The target is a DUF6984 domain-containing protein from Moraxella, and the sequence used here may be just one domain of it. The site spans several strands and neighbouring loops, where acidic side chains sit among aromatic and aliphatic ones.

Target sequence: MKQSLSPPRLLSECELRLIKYLLGMCQLPFKLDLSISQTFVVELLDDGGMGSMQFLRECRHKRLYGKPLIEVTTFDTDGRKVFLELSVDEDGYLYELDSFTTDFKALKAPLGTTFIFEDIFIYE

The binder is a nanobody of 113 residues, numbered sequentially along the chain rather than by an antibody scheme.

Starting sequence: DVQLVESGGGLVQPGGSLRLSCAASESIESYNRMAWYRQGPGEQRELVAVILTGGITFYADSVKGRFTISRDNAKNMVYLLMSNLRPEDTAVYYCNRGRMGPWGQGTQVTVSS

Modelled complex:
Amino acid sequence: MKQSLSPPRLLSECELRLIKYLLGMCQLPFKLDLSISQTFVVELLDDGGMGSMQFLRECRHKRLYGKPLIEVTTFDTDGRKVFLELSVDEDGYLYELDSFTTDFKALKAPLGTTFIFEDIFIYE
Amino acid sequence: DVQLVESGGGLVQPGGSLRLSCAASESIESYNRMAWYRQGPGEQRELVAVILTGGITFYADSVKGRFTISRDNAKNMVYLLMSNLRPEDTAVYYCNRGRMGPWGQGTQVTVSS
Repeated sequence: MKQSLSPPRLLSECELRLIKYLLGMCQLPFKLDLSISQTFVVELLDDGGMGSMQFLRECRHKRLYGKPLIEVTTFDTDGRKVFLELSVDEDGYLYELDSFTTDFKALKAPLGTTFIFEDIFIYE
Repeated sequence: DVQLVESGGGLVQPGGSLRLSCAASESIESYNRMAWYRQGPGEQRELVAVILTGGITFYADSVKGRFTISRDNAKNMVYLLMSNLRPEDTAVYYCNRGRMGPWGQGTQVTVSS
């Protein structure tokens, strides 16, 4: 079955701030081909608008899974909790930001709009 | 890479129960999130239930109180116990950690009188 993905895009200002914040806290090494502000992402369209995205990288092999770097709980503008996990691929390059809201319904605002975090867990 | 194989689906009458199983090809202990998704006829795949490593669970409103997700890290298994099934629960059910990468074949659940 083929997964539905958005066209590639750059991070929004809120998303960029969020990703930089998460990366600044990471303990495990990670890699980027370009600066995060120049890195393209695709949205996972079949997640119901909950903000999940994959970081694109030119790669000759398929990137099939991620190794987690950091988990946080953040909030949407309506007060719902949003659970985030940032991961790297097999080669150590950024892979995916997994996101879900507590009721599995779409975000009201872009990730990072509230910029409030709790339950931060950094992988060793 | 991890491969996930779903099983336990079938034909059941309204009000019935089924337990779906998801067998992982390697340890799921390192995966914080494991989830069940479903795709009904002509619909997009939707998130049904999530379980985190600490045992915290979340459910779609349409299944809350009727479905229970669980995981057994020692057996590399994730389960979905479905009770009081309704015709609208008819779908192919998939387990996955994230939305990217290969999806399995899924397991068909059909609820019909």

Each design mutates the running best, which begins as this sequence. All structures and outcomes are computed, and none has been confirmed by experiment.

## Design 1: R99E/M100E

In the binder's CDR3, Arg99 lies against target Leu44 and Asp47, and Met100 against a patch including target Leu5, Gln54, Tyr95 and Glu96. What happens if both become glutamate?

Result: The design is predicted to bind far more weakly, with no reliable pose. Two new negative charges probably clash with this acidic surface, though their separate effects are unknown.

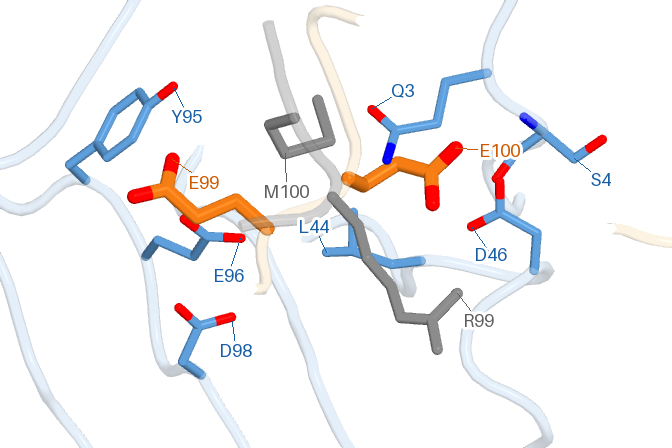
R99E/M100E laid onto the earlier pose near target Leu44, Glu96 and Asp98, with old side chains gray, new ones orange and target residues blue. Only one of the repeated predictions is pictured each time, with dashes for its possible hydrogen bonds; the discussion ignores those that don't recur across predictions.

## Design 2: G98E

Gly98, also in CDR3, only grazes target Asp98. How does a glutamate fare here?

Result: It falls far behind in the prediction, again without a dependable pose. Repulsion from target Glu96 and Asp98 is a likely cause, perhaps along with crowding.

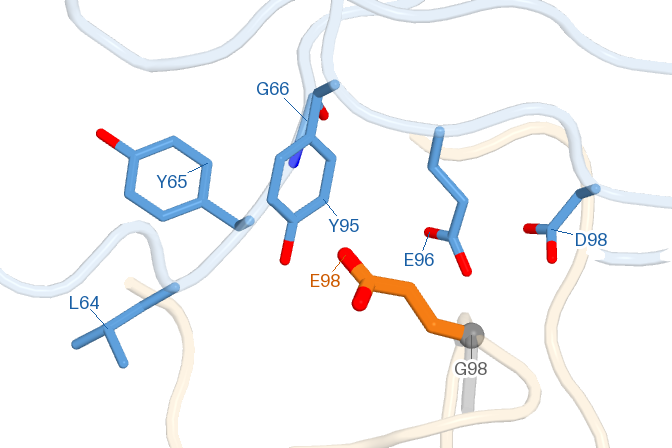
G98E laid onto the earlier pose, with target Tyr95, Glu96 and Asp98.

## Design 3: S30G/R99K

CDR1's Ser30 brushes target Pro68, while Arg99 rests on target Leu44 and Asp47. What do glycine and lysine change?

Result: The pair comes out ahead in the prediction and becomes the running best. Lys99 forms salt bridges with target Asp47 and Asp98 and a hydrogen bond with target Ser52. Gly30 makes little contact, so the lysine is the likelier contributor, though it is not isolated.

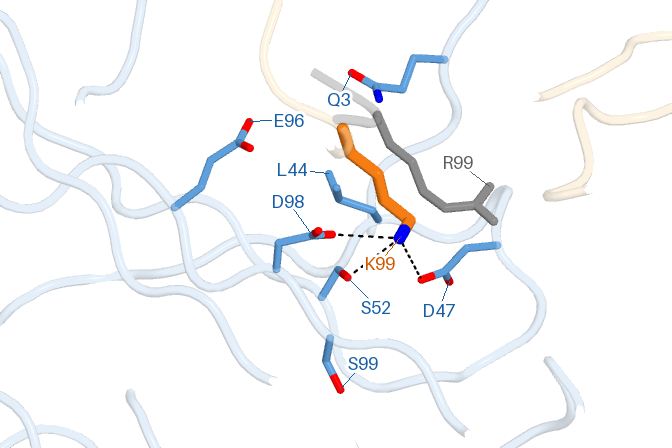
R99K with target Asp47, Ser52 and Asp98.

## Design 4: N32D

Asn32 in CDR1 hydrogen-bonds to target Glu71 and, through its backbone, to target Tyr123. Can aspartate stand in?

Result: Predicted binding is weaker. Both hydrogen bonds disappear. Aspartate has asparagine's shape, but it replaces a hydrogen-bond donor with a negative charge that probably repels target Glu71.

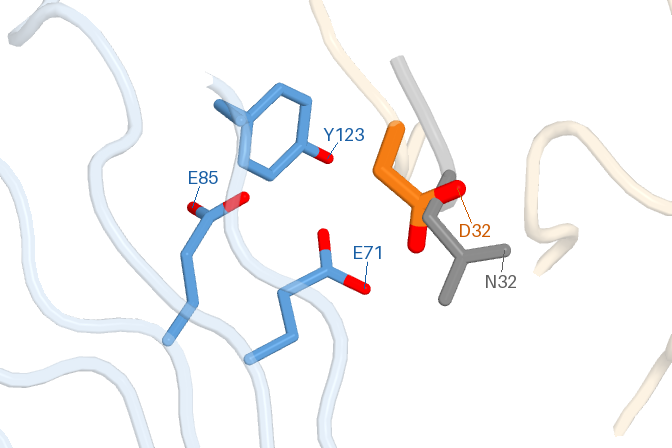
N32D with target Glu71 and Tyr123.

## Design 5: K99Y/G101L

Lys99 bridges two target aspartates, and CDR3's Gly101 skims target Tyr65 and Tyr95. What do two bulky, uncharged residues do here?

Result: This design is predicted to bind worse. Tyr99 packs against target Gln3 and Leu44 but gives up both salt bridges, and Leu101 gains little contact. The lost charge pairing may explain the drop.

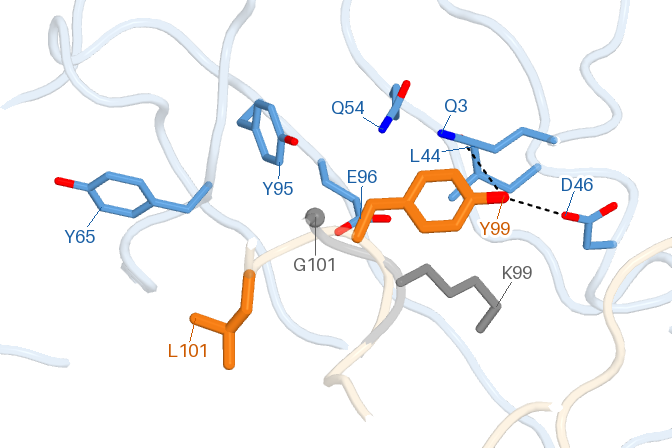
K99Y/G101L with target Gln3, Leu44, Tyr65 and Tyr95.

## Design 6: N32E/Y59F

Asn32 bonds to target Glu71, and CDR2's Tyr59 just reaches target Phe104. How do glutamate and phenylalanine compare?

Result: They come out behind in the prediction. Glu32 keeps the backbone bond to target Tyr123 but, like aspartate, sets a negative charge beside target Glu71. Phe59 remains peripheral, making repulsion the more plausible cause.

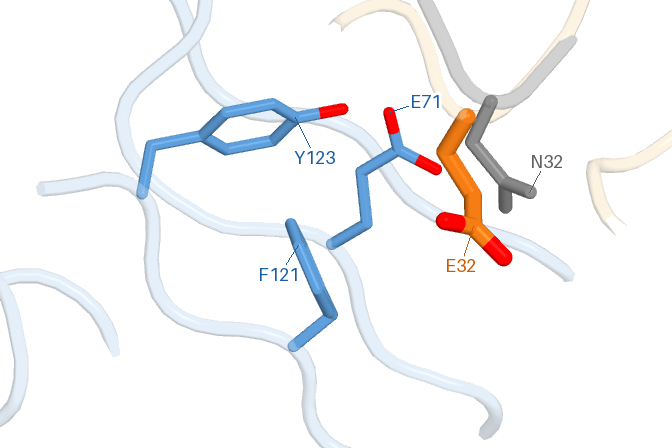
N32E with target Glu71, Phe121 and Tyr123.

## Design 7: G101P

Gly101 has only glancing contact with target Tyr65 and Tyr95. What if proline stiffens the loop here?

Result: The nanobody is predicted to bind more weakly. Pro101 also makes only faint contact, so the contacts offer no explanation. The loop may need glycine's backbone freedom.

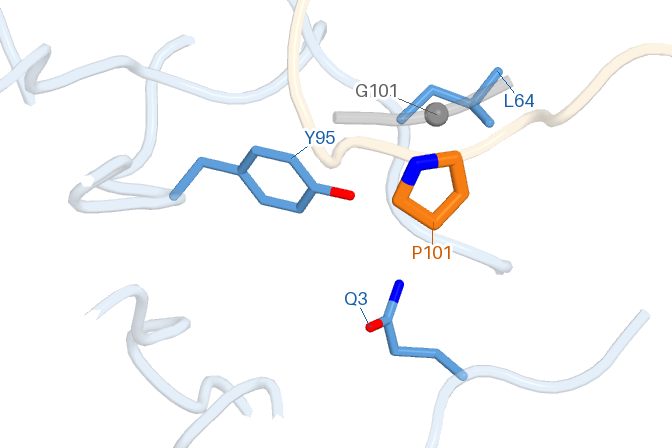
G101P with target Gln3, Leu64 and Tyr95.

## Design 8: G98S

Gly98 has no side chain and hardly meets target Asp98. What does a small hydroxyl group do?

Result: G98S is predicted to bind more tightly and joins the running best. Ser98 hydrogen-bonds to target Arg63 and Glu96. It seems to supply a polar partner without glutamate's charge or bulk.

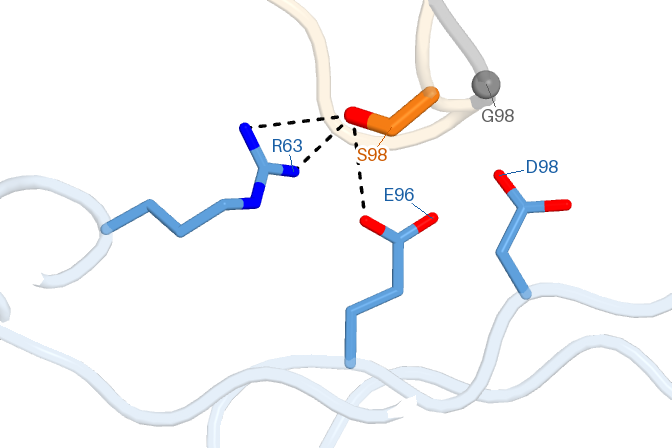
G98S with target Arg63, Glu96 and Asp98.

## Design 9: R33M/F58Y

CDR1's Arg33 forms salt bridges with target Glu85 and Asp98. CDR2's Phe58 nestles among target Phe83, Phe100, Thr102 and Phe104. Can methionine and tyrosine take over?

Result: The design is predicted to bind much worse. Met33 still touches target Phe100 but loses both salt bridges, while Tyr58 loses contact with that phenylalanine. Either the missing charge or the added hydroxyl in a greasy patch could be costly.

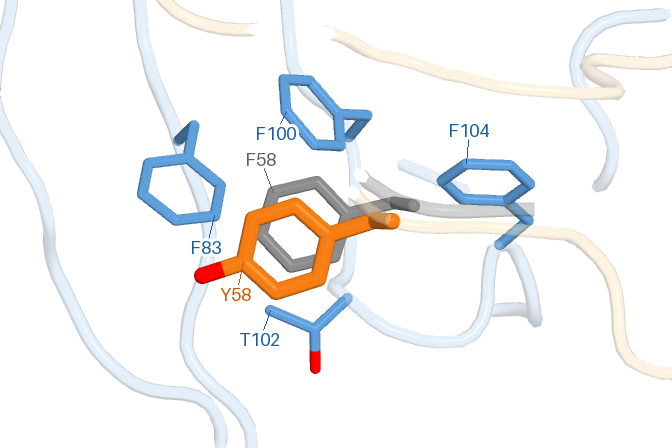
F58Y with target Phe83, Phe100, Thr102 and Phe104.

## Design 10: N32H/K99R

Asn32 bonds to target Glu71, and Lys99 pairs with target Asp47 and Asp98. What follows from histidine and a return to arginine?

Result: The prediction puts this pair behind. His32 packs on target Glu71 and Phe121 without the hydrogen bond to the glutamate. Arg99 keeps the salt bridge to target Asp47 but not to Asp98, suggesting that the shape carrying the charge matters too.

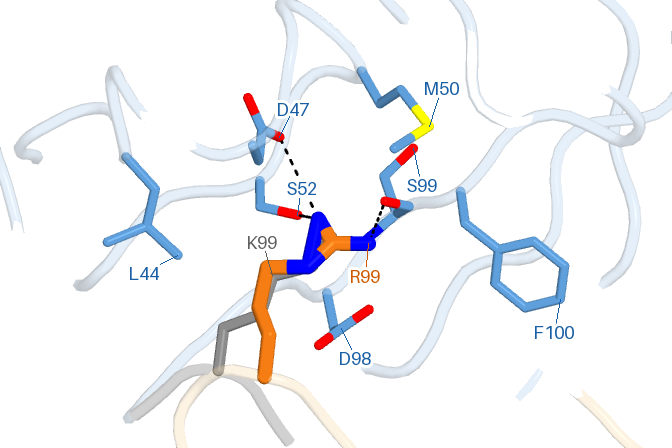
K99R with target Asp47, Ser52 and Asp98.

## Design 11: E29A/G54D/I56T/M100L

Glu29 in CDR1 and Gly54 and Ile56 in CDR2 have no lasting target contact. Met100 packs against target Gln54, Tyr95 and Glu96. How does changing all four play out?

Result: The design is predicted to bind better, and all four mutations carry forward. Leu100 retains methionine's contacts and adds target Leu45, while the other three stay off the interface. Binder Arg33 also switches a salt bridge from target Glu85 to Glu71. Leucine's branched shape may fit better, but no single mutation can claim the gain.

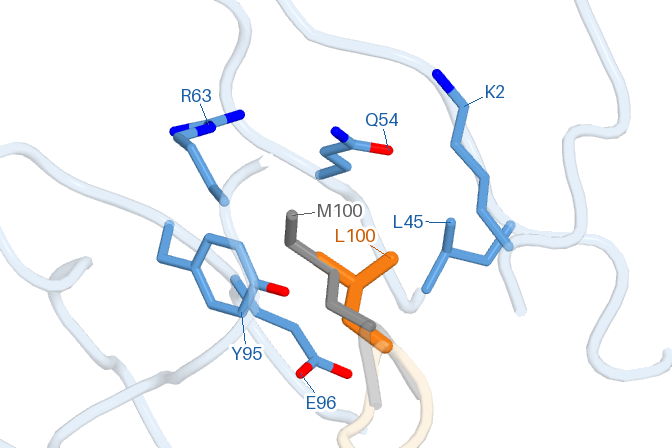
M100L with target Leu45, Gln54, Tyr95 and Glu96.

## Design 12: N32H/L100R

Asn32 bonds to target Glu71, and Leu100 sits against target Leu45, Gln54, Tyr95 and Glu96. What do histidine and arginine bring?

Result: Predicted binding is far weaker. His32 keeps asparagine's contacts this time. Arg100 gains a salt bridge to target Glu43 but leaves target Tyr95 and Glu96, which suggests that a new charge pair cannot replace leucine's packing.

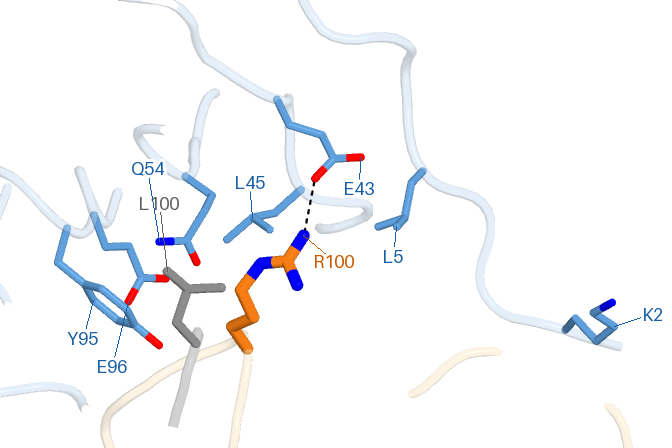
L100R with target Glu43, Leu45, Gln54 and Tyr95.

## Design 13: S98R

Ser98 hydrogen-bonds to target Glu96 and touches target Asp98. How does a positive charge do between these acids?

Result: It comes out behind in the prediction. Arg98 does form a salt bridge with target Glu96, but neighbouring binder Arg97 loses its contacts with target Gly66 and Pro68. The long side chain appears to unsettle the loop.

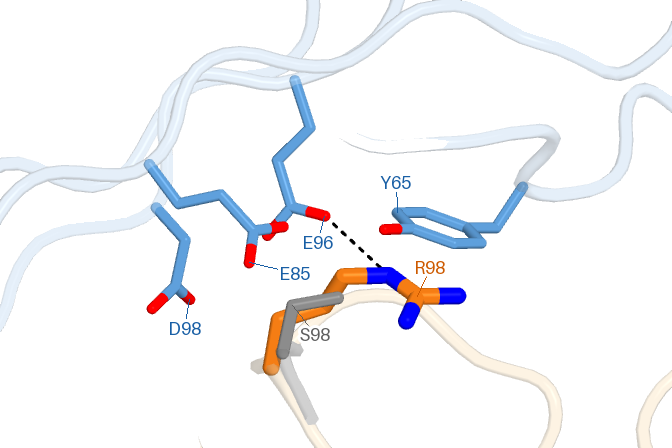
S98R with target Tyr65, Glu96 and Asp98.

## Design 14: G30T/Y59Q/R97Y/K99V

Gly30 and Tyr59 lie at the interface's edge. CDR3's Arg97 forms a salt bridge with target Glu85, and Lys99 forms one with target Asp98. What happens when all four are replaced?

Result: The design trails by a wide margin in the prediction. Thr30 and Gln59 stay peripheral, Tyr97 makes only slight contact, and Val99 packs on target Leu44 and Asp98. Removing two positive charges from an acidic site is the likeliest cause.

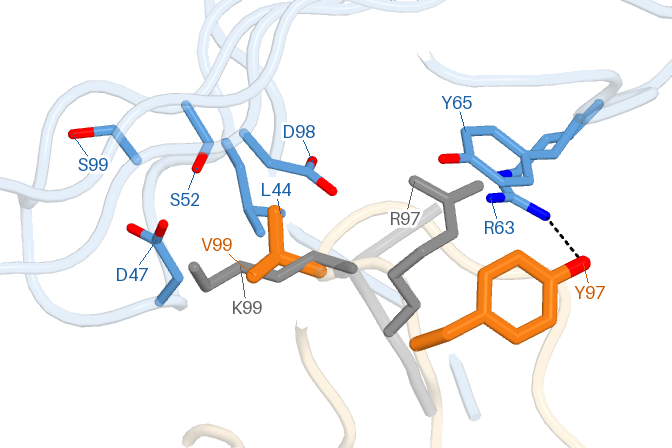
R97Y/K99V with target Leu44, Tyr65 and Asp98.

## Design 15: K99F

Besides its salt bridge, Lys99 hydrogen-bonds to target Ser52 and the backbone of target Ser99. Can an aromatic ring substitute?

Result: K99F is predicted to bind worse. Phe99 lies against target Leu44, Asp46 and Asp47, but those polar bonds are gone. Packing alone seems a poor exchange for lysine's amino group.

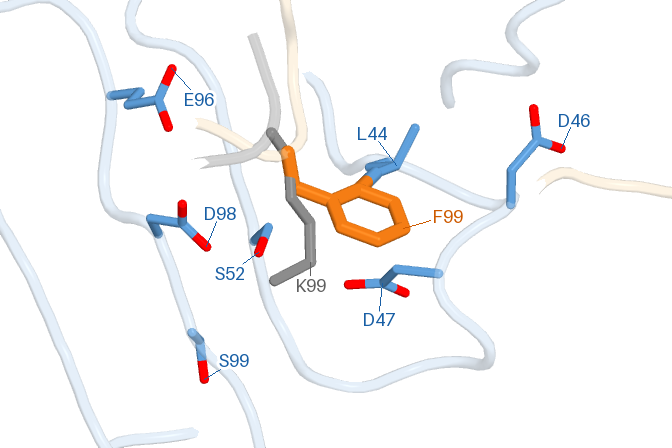
K99F with target Leu44, Asp46, Asp47 and Ser52.

## Design 16: S98Y

Ser98 offers its hydroxyl to target Glu96. What if that hydroxyl sits on a large ring?

Result: The variant is predicted to bind more weakly. Tyr98 bonds to target Gly66 and Glu85 instead, and binder Arg97 again loses target Gly66 and Pro68. As with arginine here, size is the probable problem.

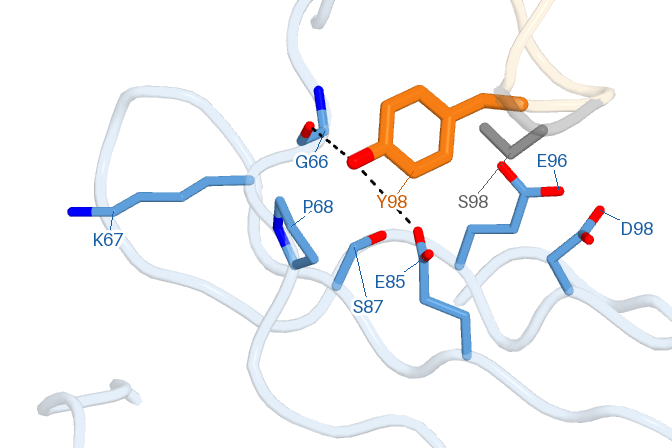
S98Y with target Gly66, Pro68, Glu85 and Glu96.

## Design 17: V50P/L100G

CDR2's Val50 packs against target Phe100 and Phe104, while Leu100 covers the patch around target Tyr95. How do proline and glycine fare?

Result: They fall behind in the prediction. Pro50 preserves valine's contacts, but Gly100 keeps only a backbone bond to target Glu96. The vacated patch probably matters, although proline could also strain its strand.

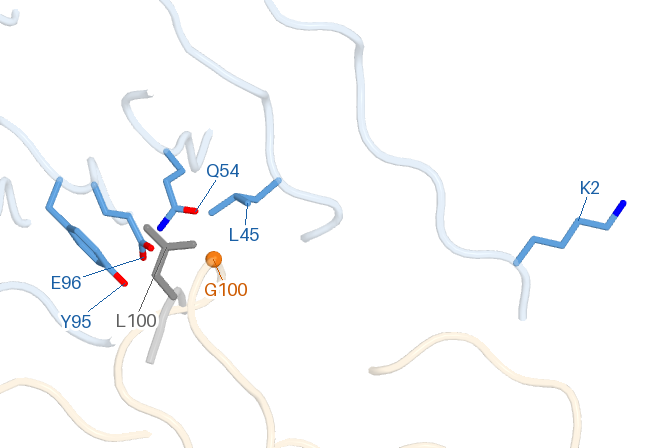
L100G with target Leu45, Gln54, Tyr95 and Glu96.

## Design 18: K99A

Lys99 reaches target Asp47, Ser52 and Asp98. What does trimming it to a methyl group do?

Result: The trimmed design is predicted to bind worse. Ala99 retains only a backbone bond to target Asp98. Since alanine adds no bulk, the drop points to the lysine's own interactions.

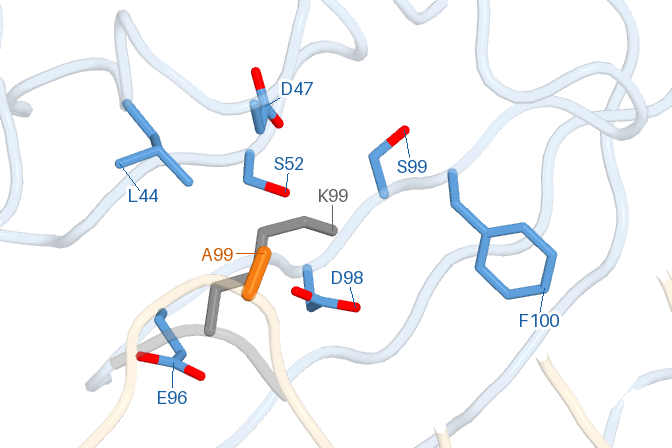
K99A with target Asp47, Ser52 and Asp98.

## The overall best

Design 11 is the overall best, carrying E29A/S30G/G54D/I56T/G98S/R99K/M100L. It is predicted to bind far better than the starting nanobody, and its interface is modelled with confidence.

Final sequence: DVQLVESGGGLVQPGGSLRLSCAASESIAGYNRMAWYRQGPGEQRELVAVILTDGTTFYADSVKGRFTISRDNAKNMVYLLMSNLRPEDTAVYYCNRSKLGPWGQGTQVTVSS

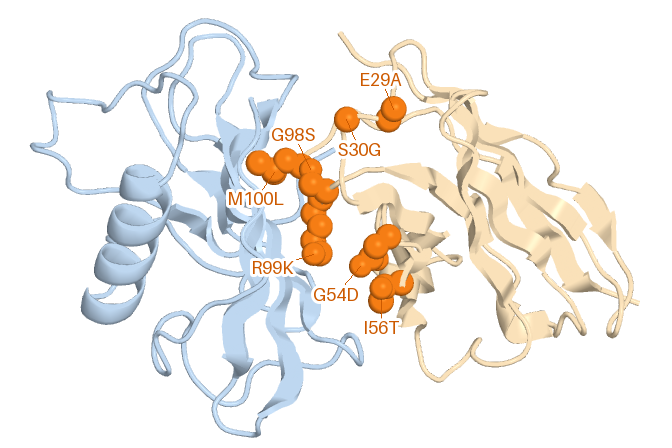
The final complex, with the target pale blue, the binder pale orange and side chains that differ from the start as orange spheres.

## What this target wants

The predictions favor well-placed positive charges facing the target's acids. Binder Arg33 pairs with target Glu71 and Asp98, Arg97 with target Glu85, and Lys99 with target Asp98. The evidence is firmest for lysine, since the arginines are only replaced alongside other mutations.

Between Arg97 and Lys99, the predictions favor a small polar residue, with Ser98 bonding to target Glu96. Binder position 100 appears to suit an aliphatic side chain such as leucine against target Leu45 and Tyr95, and position 101 does best as glycine. At binder position 32, neutral asparagine is the favored partner for target Glu71.

Binder Leu47, Val50 and Phe58 provide hydrophobic cover for target Phe100 and Phe104, and binder Asp61 pairs with target Lys105, though none is tested alone.

The predictions disfavor acids at binder positions 32 and 98, and probably at 99 and 100. They also disfavor large side chains at 98, uncharged replacements for Lys99, and trading the packing of Leu100 for another salt bridge.